Scientist: The target is an ImmA/IrrE family metallo-endopeptidase from Culicoidibacter larvae. The site is a largely helical surface with adjoining loops and a little strand. Our binder is an antibody Fv, numbered sequentially along each chain.

Target: MIEKIYDMVGSYDVCDIANRFGITITEVHPSLLSELGMIIPKLRTVYVREDLSPNLFEYTVAHELGHFFLHGHLVNNELYFSGFKGKLEKEANDFAIALVAKHHSIPEKQVKFYLNDTFPFLKLA

Starting binder: VH: QVQLQESGPGLVKPSETLSLTCAVSGHSINRTYYWGWIRQPPGRGLEWIGSIDVNGRSNTNPSLKSRATISVDTSKNQFSLKLNSVTAADTAVYYCARYSFLTNSFAYWGQGTLVTVSS VL: DIQLTQSPSFLSASVGDRVTIICRASQGIKFYLAWYQQKPGKAPKLLIYAGDNLRSGVPSRFSGSGSGTEFTLTISSLQPEDFATYYCQQDNSDPLTFGQGTKVEIK

This is the structural model for those sequences.
């Protein structure tokens, strides 16, 4: 998936990817969004808290792009809401880690280690 | 591949303002990195001046906080340094560089530009 | 402010020698230390990040080790192109700081 995205965009940068696919990234005040970010696939819009550091911003947007690319067709179908929220989040986490690792040319294990050390609340496996 | 290039006057008079611009090519100035200025007096070590994100949020070395202003112009894909009230102690090679929080380091640097503060 | 002190400040070595440079922090910085190489008239070049991670494209003779307050850069077999000044850098705490540098000369 990520390599196909790179072939289309020429970049692993979440801002470049979002722009190429017509996805708007909108930063919002923390009082308006309790989560770090969310995606509304029908609007092609990622909402992200404006108080995030660059690395947390990058990871958060990458996670939401993971939902867009891997789960976008499922969000519009009530059947997948009966299911497996934990699996979908794990897939988006794995996508985000892989994308960030490619963007910075560092191993996925190091991305995971760094994010867990800096943002322990993420609890990345 | 990202490339950074410093530009500005090589000679600045004491008490005046040092102004430098970093042109970024091969990558957009965006939310995923900080964009920094580092200086090096001739024959001496490196000093971090400050860094800025695309939204204009800057972090500046406390030693220079009262005199240094960093700004970004996304329409030109450039970021800039102004250092007020310069003295001979501000003579240095000035580098712009891109900072990654994932590595806590600067992987991409400009070639540097010498700024001399002299009457 | 976290002070980084490098040892030695200057060394002279022969091609093929093993070279060791130490960086000591005035307080703990976990693994948040980077090493740079700077040749005369050139910008610094990142070699190692997060204490022991070799940047892609850097020769394997360079390695980093350490954590907390003491870090080591090792060149296992010094080459003529390794003549340079080496700097450590931390950003565990603001402000970001560099060591004073270690100048390596080749005999």
């Amino acid at each position: 998936m990520i390599e196909k995205i790179y072939d289309m965009v020429g970049s692993y940068d979440v801002c470049d990817i979002a722009n190429r696919f017509g996805i708007t990234i909108t930063e919002v005040h923390p009082s308006l969004l309790s989560e770090l970010g969310m995606i509304i696939p029908k609007l092609r819009t990622v909402y992200v808290r404006e108080d995030l550091s660059p690395n947390l911003f990058e990871y958060t947007v990458a996670h939401e792009l993971g939902h867009f690319f891997l789960h976008g067709h499922l969000v519009n179908n009530e059947l997948y809401f009966s299911g497996f929220k934990g699996k979908l989040e794990k897939e988006a986490n794995d996508f985000a880690i892989a994308l960030v690792a490619k963007h910075h040319s560092i191993p996925e294990k190091q991305v995971k280690f760094y994010l867990n050390d800096t943002f322990p609340f993420l609890k990345l496996a | 591949q990202v490339q950074l290039q410093e530009s500005g006057p090589g000679l600045v008079k004491p008490s005046e303002t040092l102004s430098l611009t970093c042109a970024v090519s091969g990558h957009s100035i965006n939310r995923t990195y900080y964009w920094g200025w580092i200086r090096q007096p001739p024959g001496r070590g490196l000093e971090w001046i400050g860094s800025i994100d695309v939204n204009g949020r800057s972090n500046t070395n406390p030693s220079l906080k009262s005199r240094a202003t960093i700004s970004v112009d996304t329409s030109k894909n450039q970021f800039s340094l102004k250092l007020n009230s310069v003295t001979a102690a501000d003579t240095a090679v000035y580098y712009c560089a891109r900072y990654s929080f994932l590595t806590n380091s600067f992987a991409y640097w400009g070639q540097g530009t010498l700024v001399t503060v002299s009457s | 402010d976290i002070q980084l002190t490098q040892s030695p400040s200057f060394l002279s070595a022969s091609v093929g020698d093993r070279v060791t440079i130490i960086c000591r922090a005035s307080q703990g910085i976990k693994f948040y230390l980077a090493w740079y190489q700077q040749k005369p008239g050139k910008a610094p070049k990142l070699l190692i990040y997060a204490g022991d991670n070799l940047r892609s494209g850097v020769p394997s003779r360079f390695s980093g080790s350490g954590s907390g307050t003491e870090f080591t850069l090792t060149i296992s077999s010094l080459q003529p192109e390794d003549f340079a000044t080496y700097y450590c850098q931390q950003d565990n705490s603001d402000p970001l700081t560099f060591g004073q540098g270690t100048k390596v000369e080749i005999k």

Colleague: Every structure and outcome here is a computed prediction, unconfirmed by experiment.

Scientist: The starting binder has no reliable placement, so its contacts are unknown. Tell me whether heavy S100->T/F101->S/T103->F affects binding.

Colleague: It seems to: predicted binding improves greatly, making this the current lead. Heavy T100 rests against target H104, heavy S101 hydrogen-bonds to target N55 and E58, and heavy F103 meets target I106 and Y114. A small polar residue and a relocated aromatic ring may suit these neighboring polar and hydrophobic patches, though the edits share the credit.

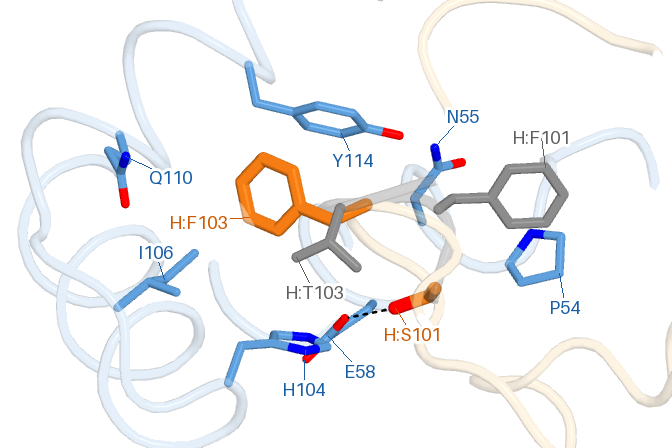
Heavy F101->S/T103->F near target N55, E58, I106 and Y114, with old side chains gray, new ones orange and target residues blue. Only one of the repeated predictions is pictured each time, with dashes for its possible hydrogen bonds; the text counts only contacts that most of the models share.

Scientist: Light Y49 hydrogen-bonds to the backbone of target H104 and S105, and the light A50 backbone bonds to target Q110. Would light Y49->W/A50->L be a gain or a loss?

Colleague: A large predicted loss. Light W49 lies against target H104 and I106, while light L50 only grazes the target. The hydrogen bonds disappear, as do contacts from light K30 and F31, suggesting that added bulk cannot replace the polar fit.

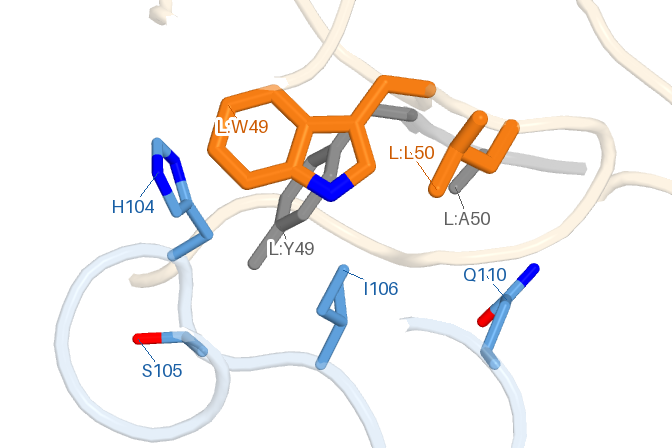
Light Y49->W/A50->L beside target H104, S105, I106 and Q110.

Scientist: Heavy Y33 hydrogen-bonds to target H103, heavy R57 to the target E50 backbone, and light N53 to target Q110. Does heavy Y33->R/R57->K with light N53->W retain, exceed or fall short of the current lead's binding?

Colleague: It falls far short in the prediction. The binder has no dependable placement, so I can only suspect that disturbing those bonds matters.

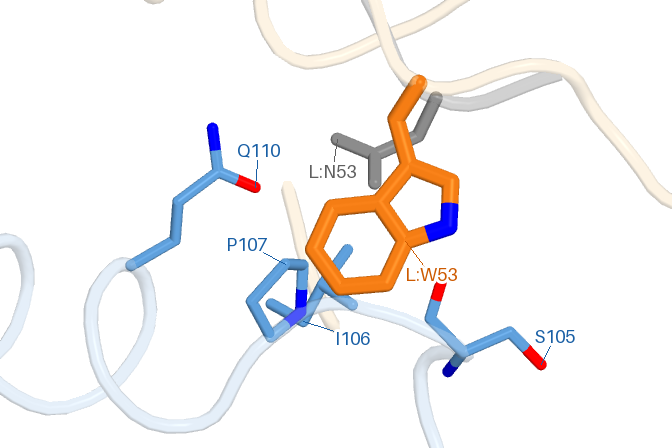
Light N53->W, overlaid on the earlier design's pose, near target I106, P107 and Q110.

Scientist: Heavy S101 bonds to target N55 and E58; light Y32 touches target Y114 and hydrogen-bonds to D117. Does heavy S101->I with light Y32->W affect binding?

Colleague: It seems to: modelled binding weakens sharply, and the placement becomes uncertain. Both edits remove hydroxyls facing acidic residues, a plausible cause.

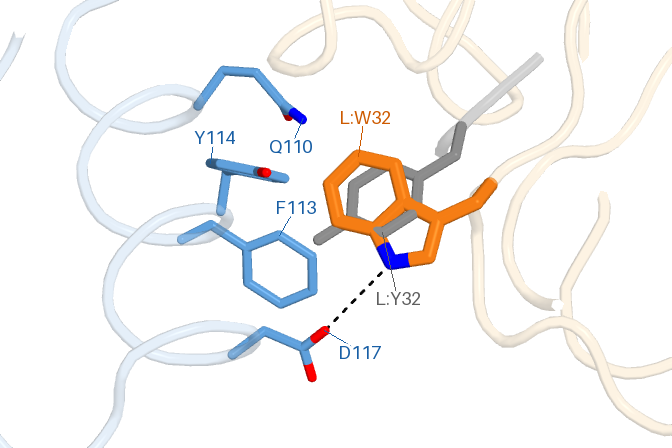
Light Y32->W beside target F113, Y114 and D117.

Scientist: Heavy R31 forms a salt bridge with target E27 and bonds to the backbone of E50 and L52. Heavy Y33 and S101 still contact target H103 and E58, respectively. Would heavy R31->T/Y33->S/S101->A be a gain or a loss?

Colleague: A large computed loss, with no trustworthy contacts to inspect. The shorter side chains probably cannot reach the old partners, and alanine has no hydroxyl to offer.

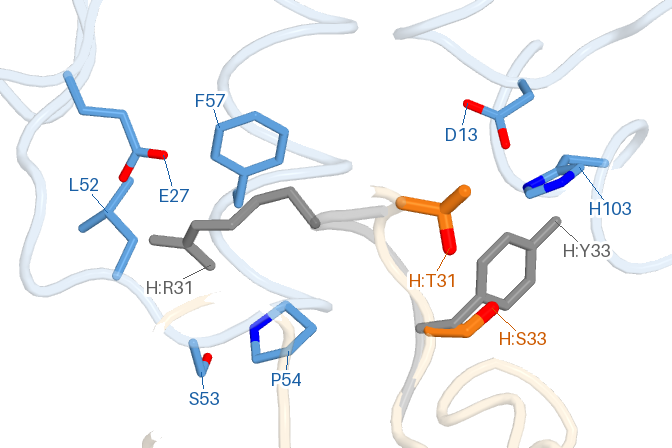
Heavy R31->T/Y33->S, overlaid on the earlier design's pose, near target E27, L52, F57 and H103.

Scientist: Heavy N30 hydrogen-bonds to target D13, while heavy N104 has no consistent contact. How does heavy N30->R/N104->P compare with the current lead?

Colleague: It exceeds it in predicted binding and takes its place. Heavy R30 forms salt bridges with target D13 and D16 and touches C15, while heavy N55 gains a bond to the target E50 backbone. Charge pairing is a likely reason, although heavy P104, still without a consistent contact, might help by stiffening its loop.

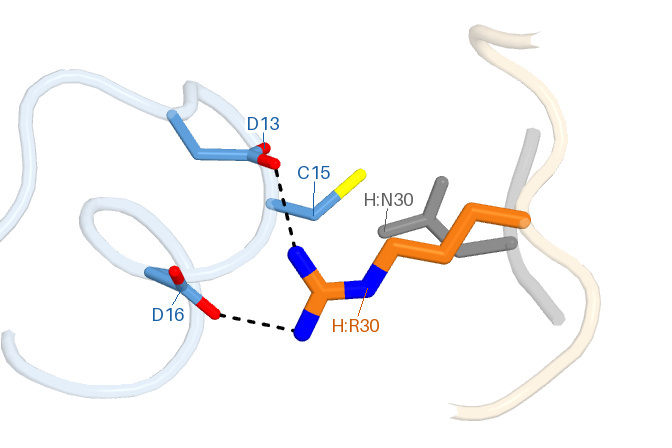
Heavy N30->R beside target D13, C15 and D16.

Scientist: Heavy L102 nestles among target N55, V100, H104 and Y114. Light F31 touches target Q110 and F113, and light Y32 meets target Y114 and D117. Tell me whether heavy L102->Y with light F31->T/Y32->H affects binding.

Colleague: It seems to: expected binding weakens greatly. Heavy Y102 reaches further, to target V111 and L115, but light T31 merely brushes target F113, and light H32 keeps only the bond to target D117. Lost light-chain packing may outweigh the new contacts.

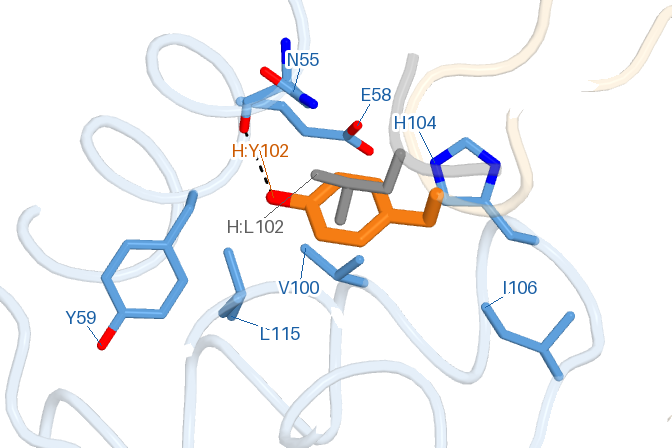
Heavy L102->Y among target N55, V100, H104 and L115.

Scientist: Heavy T32 lies against target F57 and E58, heavy N55 bonds to target E27 and E50, and heavy R57 touches target D51. Is heavy T32->Y/N55->E/R57->E a gain or a loss?

Colleague: A large predicted loss, leaving no clear binding arrangement. The glutamates may be repelled by this acidic surface, and tyrosine may crowd it.

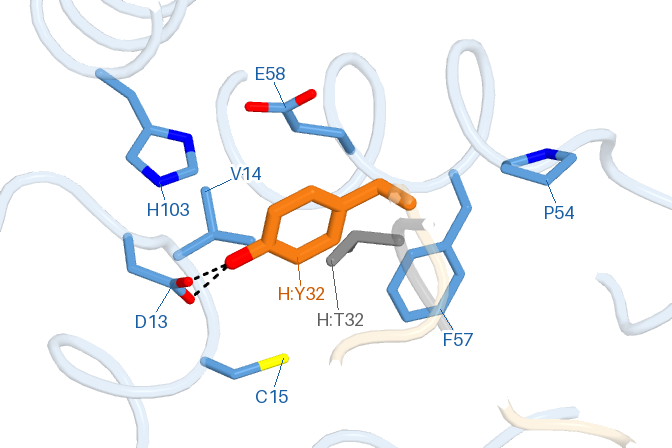
Heavy T32->Y near target P54, F57 and E58.

Scientist: Heavy S101 bonds to target E58, heavy L102 sits against target V100 and H104, and light Y32 against target Y114. Does heavy S101->G/L102->N with light Y32->V retain the current lead's binding?

Colleague: It is predicted to fall far short, with no settled placement. Giving up hydroxyls and hydrophobic surface together probably leaves too little to hold the loops against the target.

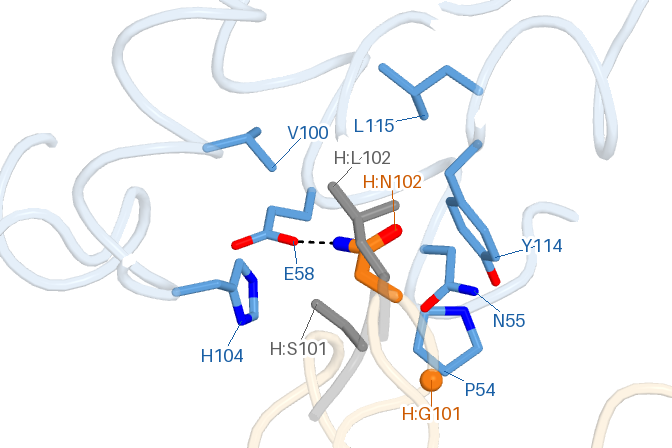
Heavy S101->G/L102->N near target N55, E58, V100 and Y114.

Scientist: Heavy S101 contacts target P54, N55 and E58, while light N53 contacts target I106 and Q110. Does heavy S101->R with light N53->W affect binding?

Colleague: It seems to: computed binding is much weaker. Heavy R101 keeps only its backbone bond to target N55, light W53 shifts to target P107, and heavy L102 loses target V100. The larger residues likely disrupt a close fit that includes the bonds to target E58 and Q110.

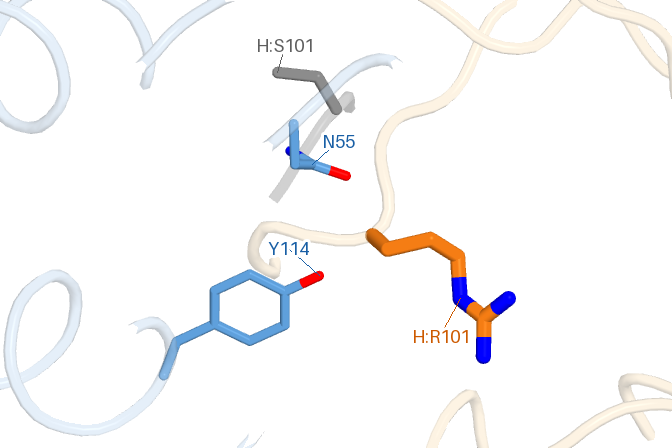
Heavy S101->R near target N55 and Y114, with the old binder overlaid on the new pose.

Scientist: Heavy T100 touches target H104, heavy S101 bonds to target E58, and heavy F103 covers target I106 and Y114. Would heavy T100->R/S101->F/F103->R be a gain or a loss?

Colleague: A large modelled loss, despite new contacts. Heavy R100 bonds to the backbone of target H104 and S105, heavy F101 reaches target V100 and H104, and heavy R103 bonds to target T118. However, heavy L102 loses target V100 and H104, perhaps displaced by the new ring, and the bond to target E58 disappears.

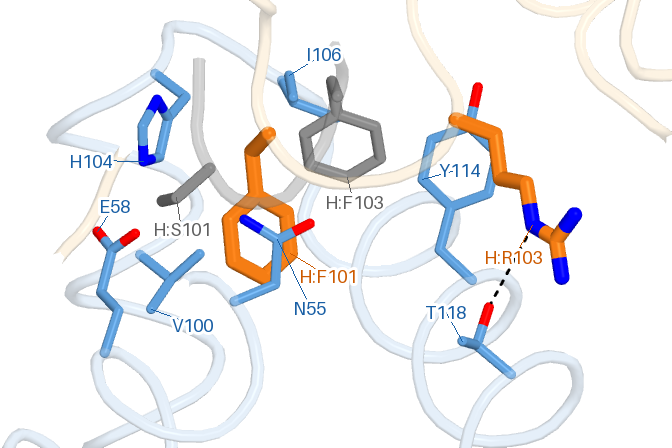
Heavy S101->F/F103->R among target E58, V100, H104, Y114 and T118.

Scientist: Heavy R31 pairs with target E27, heavy Y33 now bonds to target D13, and heavy L102 fills the space by target V100. Where does heavy R31->D/Y33->H/L102->W stand against the current lead?

Colleague: Far short in predicted binding, without a credible placement. Aspartate would face a like charge, and tryptophan may be too large for the leucine's space.

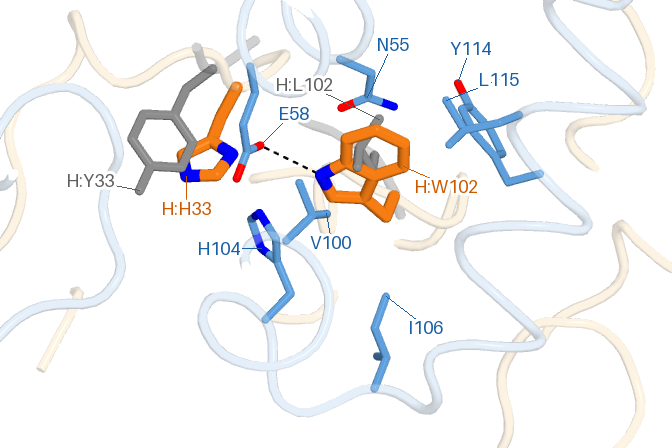
Heavy Y33->H/L102->W with target N55, V100, H104 and Y114.

Scientist: Heavy R30 pairs with target D13 and D16, heavy R31 with target E27, and heavy S101 with target E58. Tell me whether heavy R30->K/R31->M/S101->Y affects binding.

Colleague: It seems to: predicted binding drops steeply, and the contacts are unresolved. Lysine keeps its position positive, but methionine cannot form a salt bridge, and tyrosine may not fit where serine does.

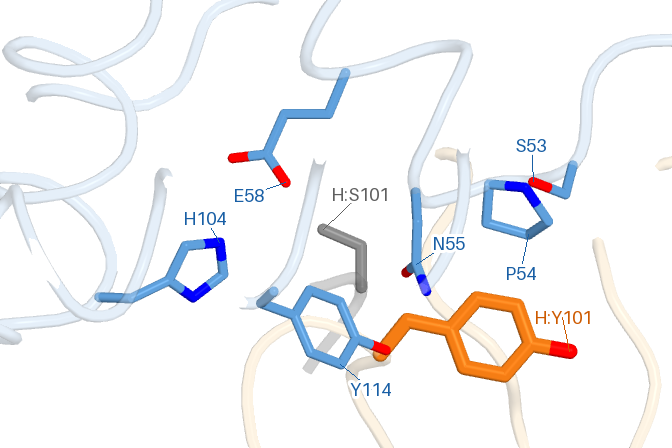
Heavy S101->Y, overlaid on the earlier design's pose, near target P54, N55 and E58.

Scientist: Heavy Y99 and A107 make no lasting target contact, and light F31 touches target Q110 and F113. Would heavy Y99->A/A107->D with light F31->L be a gain or a loss?

Colleague: A predicted gain, so this becomes the current lead. Light L31 keeps the same partners, and neither edited heavy residue engages the target steadily. Light D52 gains a bond to target Q110, while heavy Y33 and L102 lose bonds to target D13 and Y114, respectively. These contacts don't clearly explain the improvement.

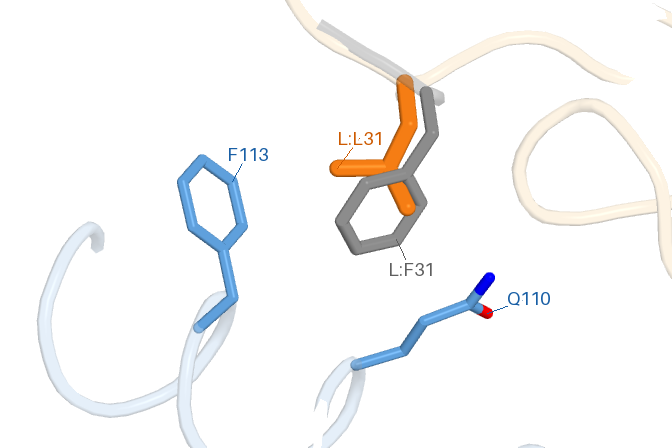
Light F31->L beside target Q110 and F113.

Scientist: Which design is best overall?

Colleague: That one, predicted to bind far better than the start, with a confidently modelled interface. It carries heavy N30->R/Y99->A/S100->T/F101->S/T103->F/N104->P/A107->D and light F31->L.

Final binder: VH: QVQLQESGPGLVKPSETLSLTCAVSGHSIRRTYYWGWIRQPPGRGLEWIGSIDVNGRSNTNPSLKSRATISVDTSKNQFSLKLNSVTAADTAVYYCARATSLFPSFDYWGQGTLVTVSS VL: DIQLTQSPSFLSASVGDRVTIICRASQGIKLYLAWYQQKPGKAPKLLIYAGDNLRSGVPSRFSGSGSGTEFTLTISSLQPEDFATYYCQQDNSDPLTFGQGTKVEIK

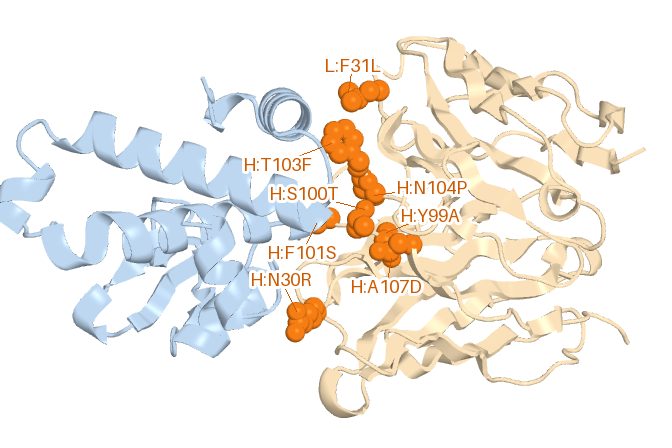
The whole final complex, with the target pale blue, the binder pale orange and side chains that differ from the start as orange spheres.

Scientist: What does this target want from a binder?

Colleague: The edits come in groups, so individual preferences are inferred. The predictions favor arginines at heavy 30 and 31, facing target D13, D16 and E27. Centrally, they favor a small hydroxyl at heavy 101 for target E58, then leucine and phenylalanine at heavy 102 and 103 against target V100, I106 and Y114.

On the light chain, they favor a hydrophobic residue at 31, tyrosines that both pack and hydrogen-bond at 32 and 49, and compact polar residues at 52 and 53 for target Q110. They disfavor acidic residues facing the target's acidic patch, replacing heavy S101, and bulk that sacrifices hydrogen bonds.